# Mutating a minibinder against a Flavobacterium DUF6265 protein

The target was a DUF6265 domain-containing protein from Flavobacterium, possibly a single domain of it.

Target sequence: MKRLTLLLIISIFFSCKKTEDTTVQKVETNKTEFDWLVGNWIRKNDQDGKQTFERWEKKSNTEFIGIGYTLLEKDTVWKENVRLSKTDTLWEFAVTGKEDTQPTVFKLSKVDERSFVFENNLNEFPKRIEYTNKGNAFSAVVSGDGMTIPFEFEKEN

Starting binder: SSDEQLRLMIKRLRKILEEAKKAKEAGDEAKFSKARKRFAKAAHQAQAFMPASETDKKLIREAAELLEEAEELFPGEPTFRILYYLVQTKAKQ

Structure prediction before any mutation:
């Protein structure tokens, strides 16, 4: 008990790193600034008869895939695919619409606990995309050249 | 204000429509196709500014006329047809 317990405590102290740390779980693989975005979201400020959805999936700690689409009477009338990914040290928000041959790429300009901003000053519109986490809701605001469009989303289910 | 935002969007849509008209006149199919895609995206975005009851009626009529010109130039474009119908309905009130 005395010697073995002491050795076990010491071994546990650095061997916690041996069994669990070497094979699993390092916390750095489980958390990003964008994890809150994962899920299915319904836009609440659509115009008459339309329903817009955003679905976000986490592929890895450096990649999220988003789909935004608008339905009118069960027909898809608008769709955008988004790849939110980190290459090297910078996150990019790459938007591909229905008829696009190339994505429109926005670069991360601000991020904090509850919000993020992506920008592309060369794009005609929008030049700026801001998402703000509100718990079971979020707002997305796109802007540029004096125009601002707010979108309000709530968690589906 | 909502009216100020709608004025800016109408100005943007007119600029794109003018560019499309010039491209069609010049026979530049690539520029025309690009302008059509830009217009469809802008019109889809403009749906967020759909007028409230206090919106300036002249502004609504201006938007309706713009979208009629766009329908003639880009017939059957589904991405802005909903906006077209809504604006036309409001313009008749």
């Amino acid at each position: 008990m005395k010697r073995l317990t002491l050795l076990l405590i010491i071994s546990i102290f650095f061997s916690c790193k041996k069994t669990e740390d070497t094979t699993v779980q390092k916390v750095e693989t489980n958390k990003t600034e964008f994890d809150w975005l994962v899920g299915n979201w319904i836009r609440k400020n659509d115009q008459d008869g339309k329903q817009t959805f955003e679905r976000w999936e986490k592929k890895s700690n450096t990649e999220f895939i988003g789909i935004g689409y608008t339905l009118l009477e069960k027909d898809t009338v608008w769709k955008e695919n988004v790849r939110l990914s980190k290459t090297d040290t910078l996150w990019e928000f790459a938007v591909t619409g229905k008829e696009d041959t190339q994505p429109t790429v926005f670069k991360l300009s601000k991020v904090d606990e509850r919000s993020f901003v992506f920008e592309n000053n060369l794009n005609e519109f929008p030049k700026r995309i801001e998402y703000t986490n509100k718990g079971n809701a979020f707002s997305a605001v796109v802007s540029g050249d004096g125009m601002t469009i707010p979108f309000e989303f709530e968690k589906e289910n | 204000s909502s009216d100020e935002q709608l004025r800016l969007m109408i100005k943007r849509l007119r600029k794109i429509l003018e560019e499309a008209k010039k491209a069609k006149e010049a026979g530049d199919e690539a520029k025309f196709s690009k302008a059509r895609k830009r217009f469809a995206k802008a019109a889809h975005q403009a749906q967020a500014f759909m007028p409230a009851s206090e919106t300036d009626k002249k502004l609504i009529r201006e938007a309706a006329e713009l979208l009629e010109e766009a329908e003639e130039l880009f017939p059957g474009e589904p991405t802005f047809r909903i906006l077209y119908y809504l604006v036309q309905t409001k313009a008749k009130q």

Nothing was measured at the bench; all structures and effects on binding are a model's predictions.

## 1. Position 49

The first candidate, with aspartate in place of Phe49, was strongly disfavored by the calculation. From binder helix 2, the phenylalanine had rested against the target's Thr148 and Ile149. The mutant could not be placed reliably, so its contacts were unknown, but a small charged group was presumably a poor substitute for a ring on this largely nonpolar strand surface.

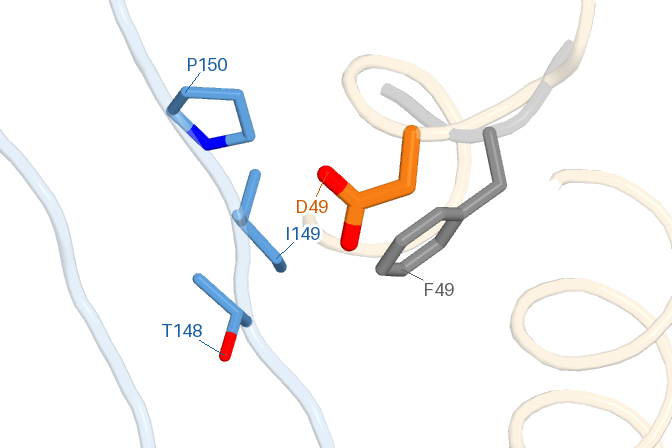
Aspartate (orange) in place of Phe49 (gray), overlaid on the earlier pose, with target Thr148, Ile149 and Pro150 (blue). The close-ups each come from a single predicted structure, whose polar contacts are dashed; the description keeps to bonds found in a majority of the models.

## 2. Positions 9 and 12

Phenylalanine in place of Met9, with leucine in place of Arg12, was predicted to boost binding, and both helix 1 mutations entered the parent sequence. Met9 had reached only target Met147, whereas the ring also met Phe125 and Ile149. Leu12 traded the arginine's salt bridge to target Glu124 and contact with Phe125 for packing against Glu124 and Met147. Fuller coverage of this hydrophobic patch may have outweighed the lost charge pair, although neither mutation was tested alone.

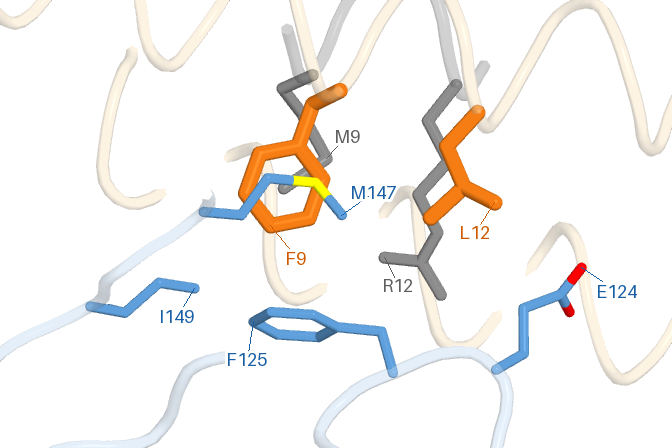
Phenylalanine in place of Met9 and leucine in place of Arg12, with target Glu124, Phe125, Met147 and Ile149.

## 3. Position 44

Tyrosine in place of His44 made a much poorer predicted binder and was dropped. Like the histidine, it lay against target Trp78, but it also reached Lys98 and hydrogen-bonded to the Lys79 backbone. The binder shifted, gaining contacts along helix 2 while its Gln5 lost hydrogen bonds to the backbone of target Gly146 and Thr148. The longer side chain may have forced a less suitable pose.

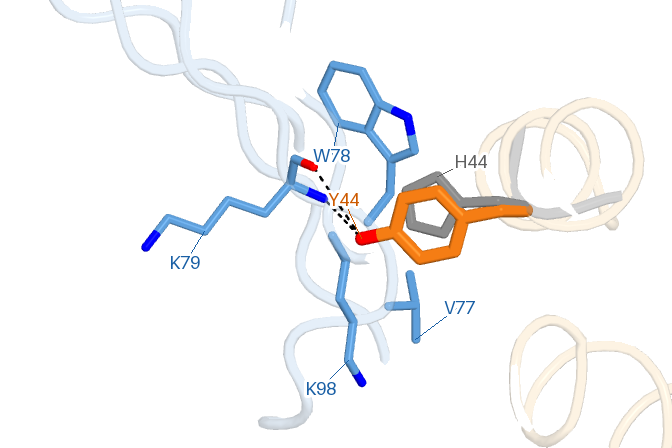
Tyrosine in place of His44, the old binder overlaid on the new pose, with target Trp78, Lys79 and Lys98.

## 4. Position 45

With asparagine in place of Gln45, predicted affinity was higher, and the mutation was kept. Both amides sat on helix 2 against target Phe125 and Ile149, while elsewhere binder Thr79 lost touch with target Trp78. A side chain shorter by one methylene might fit more easily, but the contacts did not explain the gain.

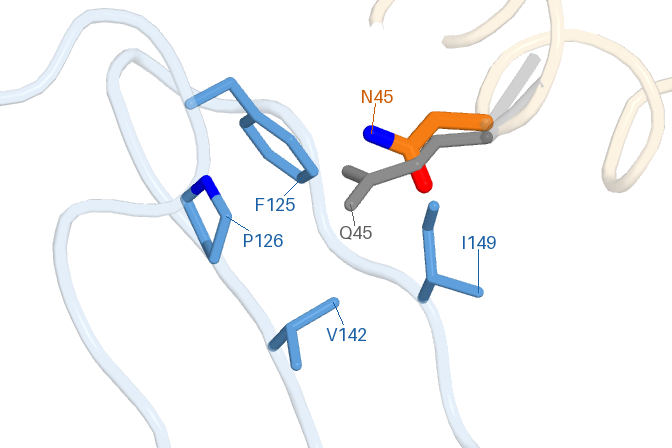
Asparagine in place of Gln45, with target Phe125, Pro126, Val142 and Ile149.

## 5. Positions 47 and 51

A candidate carrying glutamate in place of Gln47 and alanine in place of Pro51 was superior by the score and became the parent sequence. At position 47, a hydrogen bond to target Lys50 became a salt bridge. Ala51 grazed target Asn45 and Gln47, where the proline had made no lasting contact. The pose moved, with binder His44 gaining a hydrogen bond to target Trp78 and binder Ala48 reaching target Phe151. The charge pair, a helix 2 backbone freed of proline, or both could have helped.

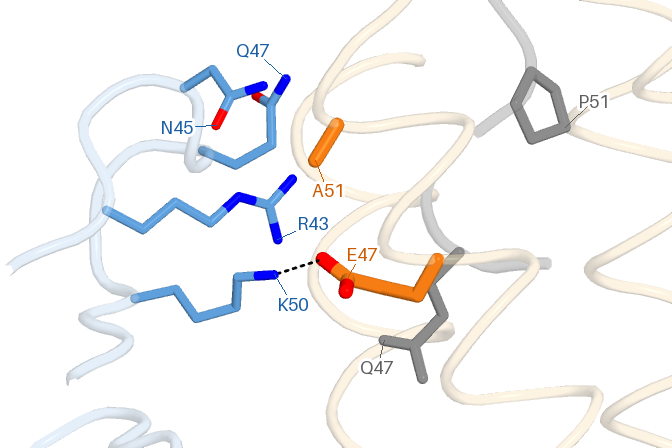
Glutamate in place of Gln47 and alanine in place of Pro51, with target Asn45, Gln47 and Lys50.

## 6. Positions 62 and 78

Glutamine in place of Glu62 and aspartate in place of Pro78 were together favored by the calculation and carried forward. Position 62, on helix 3, had no steady target partner before or after. On helix 4, Asp78 lost the proline's faint contact with target Val77. Binder Glu47 also came near the like-charged target Asp46. None of this accounted for the improvement.

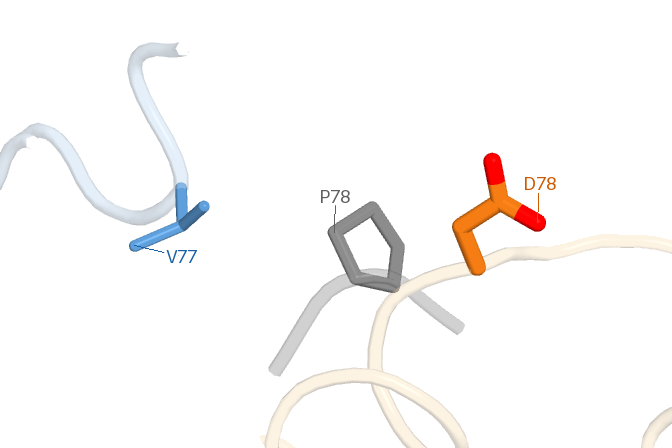
Aspartate in place of Pro78, with target Val77.

## 7. Positions 41 and 89

Arginine in place of Lys41, paired with lysine in place of Thr89, was predicted to diminish binding sharply. Lys41 on helix 2 had formed a salt bridge with target Asp100; the arginine instead paired with Glu80 and leaned on Trp78. On helix 4, Lys89 lost a marginal contact with target Gln47. Binder Ala48 also parted from target Arg43 and Phe151. Keeping the charge at 41 had not kept its partner, though either mutation could have caused the decline. Neither was retained.

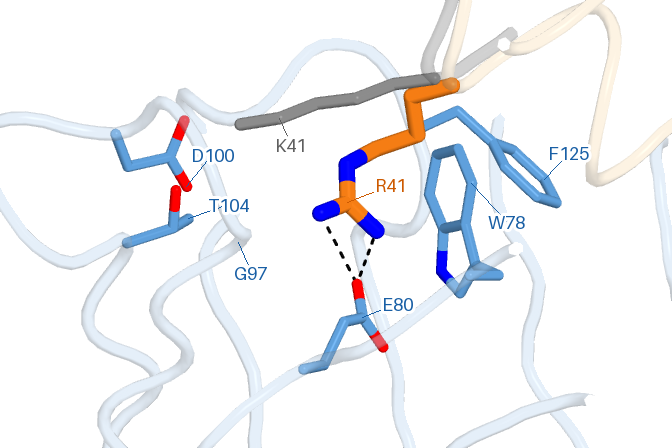
Arginine in place of Lys41, with target Trp78, Glu80 and Asp100.

## 8. Positions 79 and 89

With asparagine in place of Thr79 and, again, lysine in place of Thr89, predicted affinity was far lower than for the parent sequence. Asn79 on helix 4 brushed target Val77 and Glu99, where the threonine had no stable partner, and Lys89 again engaged nothing. Binder Tyr85 lost its packing on target Leu72. Two large declines cast suspicion on the shared Lys89, but it was never isolated.

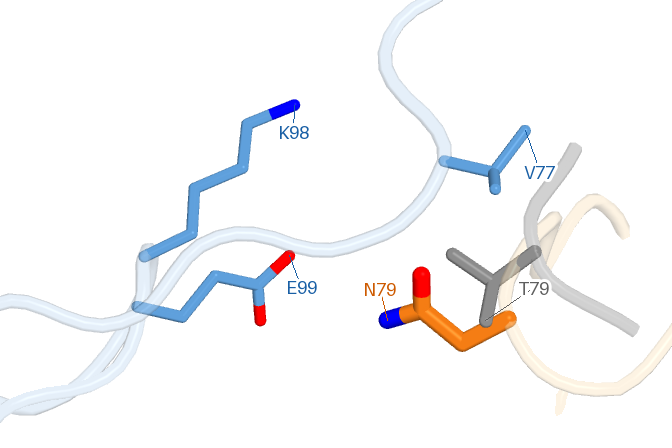
Asparagine in place of Thr79, with target Val77, Lys98 and Glu99.

## 9. Positions 51 and 52

Glutamine in place of Ala51 and methionine in place of Ala52 left predicted affinity about unchanged, so the parent sequence stood. On helix 2, Ala51 had lain against target Asp46 and Gln47, and Ala52 against Pro150. Gln51 made a backbone hydrogen bond with target Gln47 and touched Lys50, while Met52 met target Asn45 and Phe151. Losses elsewhere, including the backbone hydrogen bond from binder Ala48 to target Arg43, may have offset these contacts.

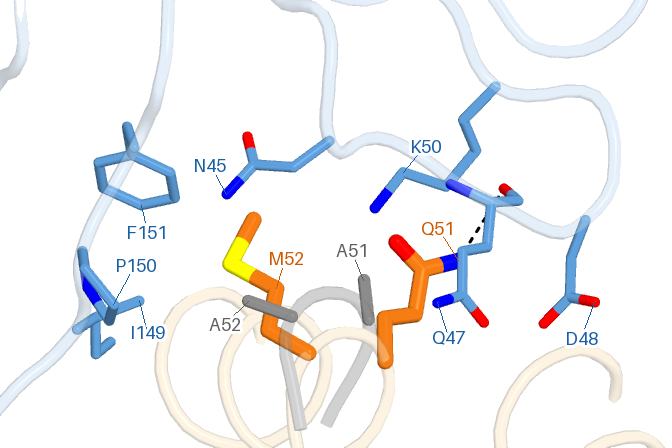
Glutamine in place of Ala51 and methionine in place of Ala52, with target Asn45, Gln47, Lys50 and Phe151.

## 10. Positions 47 and 86

The candidate with arginine in place of Glu47 and tyrosine in place of Leu86 was far inferior by the score. Arg47 gained a salt bridge to target Asp46 but gave up the one to Lys50, bringing positive charge close to both that lysine and Arg43. On helix 4, Leu86 had packed against target Lys50 and made a backbone hydrogen bond with Gln47, whereas the tyrosine only skimmed Gln47 and Asp48. Repulsion and lost packing were both plausible causes, and the pair was discarded.

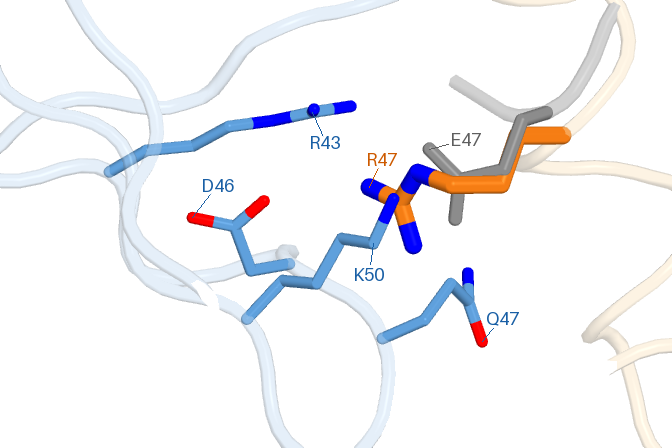
Arginine in place of Glu47, with target Arg43, Asp46, Gln47 and Lys50.

## 11. Position 36

Tyrosine in place of Arg36 was heavily disfavored by the calculation, and the arginine stayed. This helix 2 residue had formed a salt bridge with Glu99 in a target loop. The tyrosine still touched Glu99 but could not complement its charge, and binder Ala48 lost its hold on target Arg43 and Phe151. As a lone mutation, it suggested that this loop called for a positive partner more than for packing.

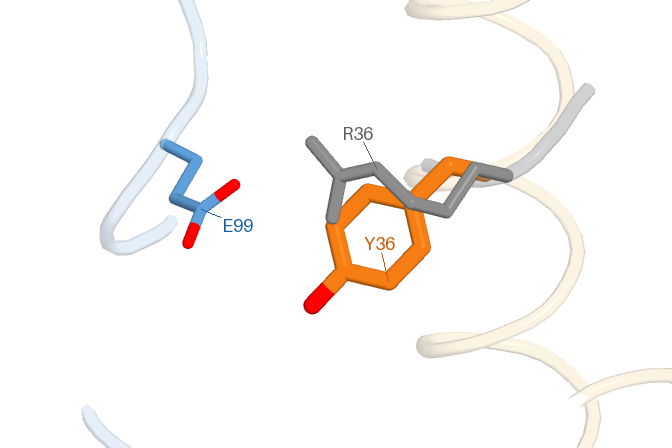
Tyrosine in place of Arg36, with target Glu99.

## 12. Positions 40 and 44

Valine in place of Ala40, with asparagine in place of His44, gave a poorer predicted binder that was set aside. His44 had both packed against and hydrogen-bonded to target Trp78, which the asparagine scarcely reached. One helical turn away, Val40 lost the alanine's slight contact with the same tryptophan. Taken with the earlier tyrosine, this suggested that histidine's size suited the site, though the valine may have shared the blame.

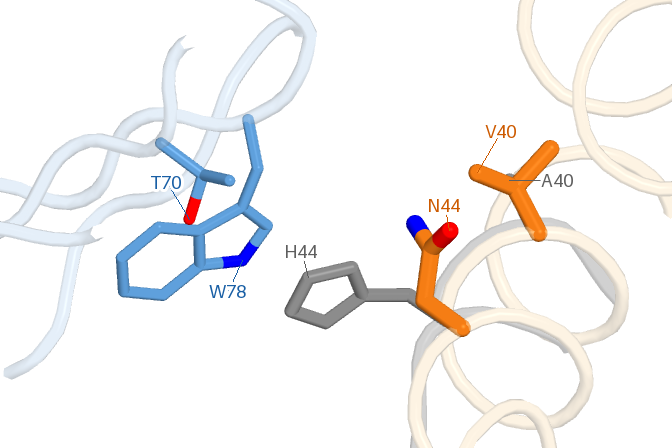
Asparagine in place of His44 and valine in place of Ala40, with target Thr70 and Trp78.

## 13. Positions 48 and 86

Histidine in place of Ala48 and phenylalanine in place of Leu86 were jointly predicted to diminish binding and were not kept. His48 stayed against target Ile149 and hydrogen-bonded to Gln47, but lost the alanine's Phe151 contact and backbone hydrogen bond with Arg43. Phe86 rested on target Gln47 without the leucine's backbone hydrogen bond or Lys50 contact. Either ring may have been too bulky for its site.

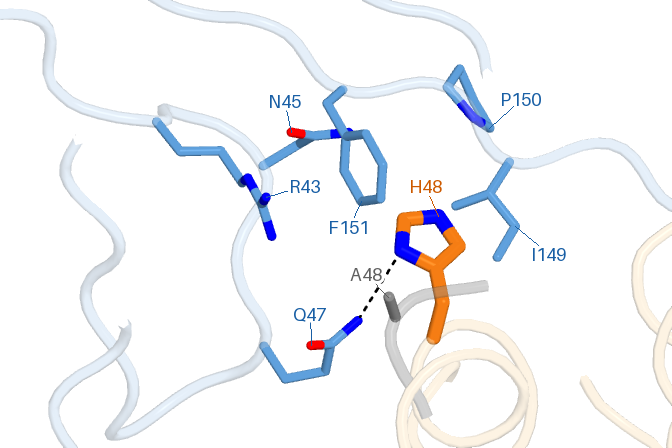
Histidine in place of Ala48, with target Arg43, Gln47, Ile149 and Phe151.

## 14. Positions 9 and 52

With tyrosine in place of Phe9 and glutamate in place of Ala52, predicted affinity was much lower, and the parent sequence remained. Tyr9 kept the contacts with target Phe125, Met147 and Ile149, while Glu52 left target Pro150. Binder Ala48 again separated from target Arg43 and Phe151. A hydroxyl in the hydrophobic patch, or a charge where a methyl had packed, could each have been costly.

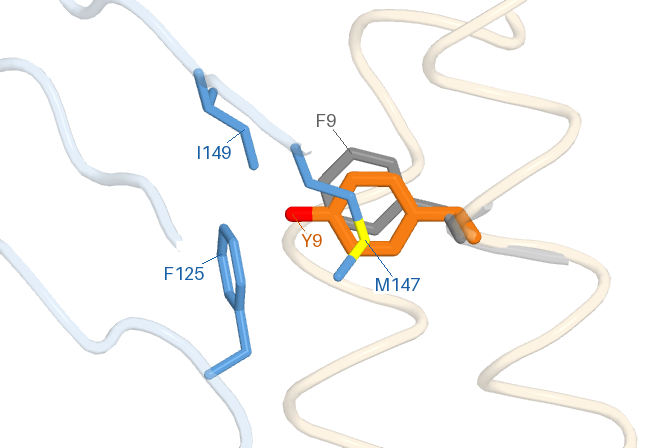
Tyrosine in place of Phe9, with target Phe125, Met147 and Ile149.

## 15. Positions 12 and 16

Phenylalanine in place of Leu12, combined with glutamine in place of Ile16, was inferior by the score and was dropped. On helix 1, the ring lay against target Glu124 as the leucine had, and Gln16 lost the isoleucine's glancing contact with that glutamate. So small a change in contacts offered no clear explanation.

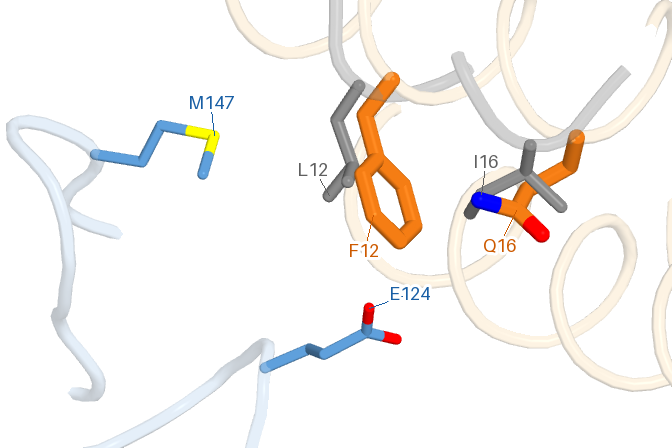
Phenylalanine in place of Leu12 and glutamine in place of Ile16, with target Glu124 and Met147.

## 16. Positions 12 and 90

A candidate with glycine in place of Leu12 and phenylalanine in place of Lys90 was about level with the parent sequence by the score and did not replace it. Gly12 gave up the contact with target Glu124, while Phe90 on helix 4 settled against target Gln47, which the lysine had hardly reached. Either the leucine contributed little or the new ring made up for its loss.

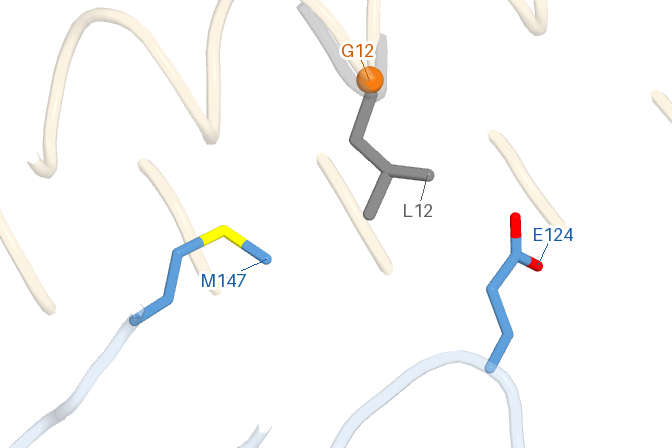
Glycine in place of Leu12, with target Glu124 and Met147.

## The final design and what the target wants

Candidate 6 was the best overall, a far better predicted binder than the start, with a confidently modelled interface. It carried the mutations to Phe9, Leu12, Asn45, Glu47, Ala51, Gln62 and Asp78.

Final binder: SSDEQLRLFIKLLRKILEEAKKAKEAGDEAKFSKARKRFAKAAHNAEAFMAASETDKKLIRQAAELLEEAEELFPGEDTFRILYYLVQTKAKQ

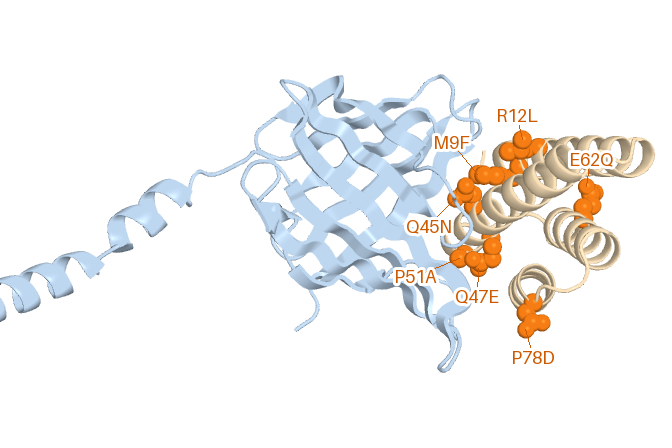
The final complex, with the target pale blue, the binder pale orange and side chains that differ from the start as orange spheres.

The predictions favored nonpolar cover for the target patch of Phe125, Met147, Ile149 and Phe151, supplied by phenylalanines at binder positions 9 and 49 and a small alanine at 48, with a short amide at 45 alongside. Around it they favored complementary charges, with binder Arg36, Lys41 and Glu47 facing target Glu99, Asp100 and Lys50, respectively. Histidine at 44 suited target Trp78, and leucine at 86 fitted beside target Gln47 and Lys50.

The clearest things to avoid were aspartate at binder position 49 and tyrosine at 36 or 44. Paired mutations argued less firmly against positive charge at 47 or 89, rings at 48 or 86, and tyrosine at 9 with glutamate at 52.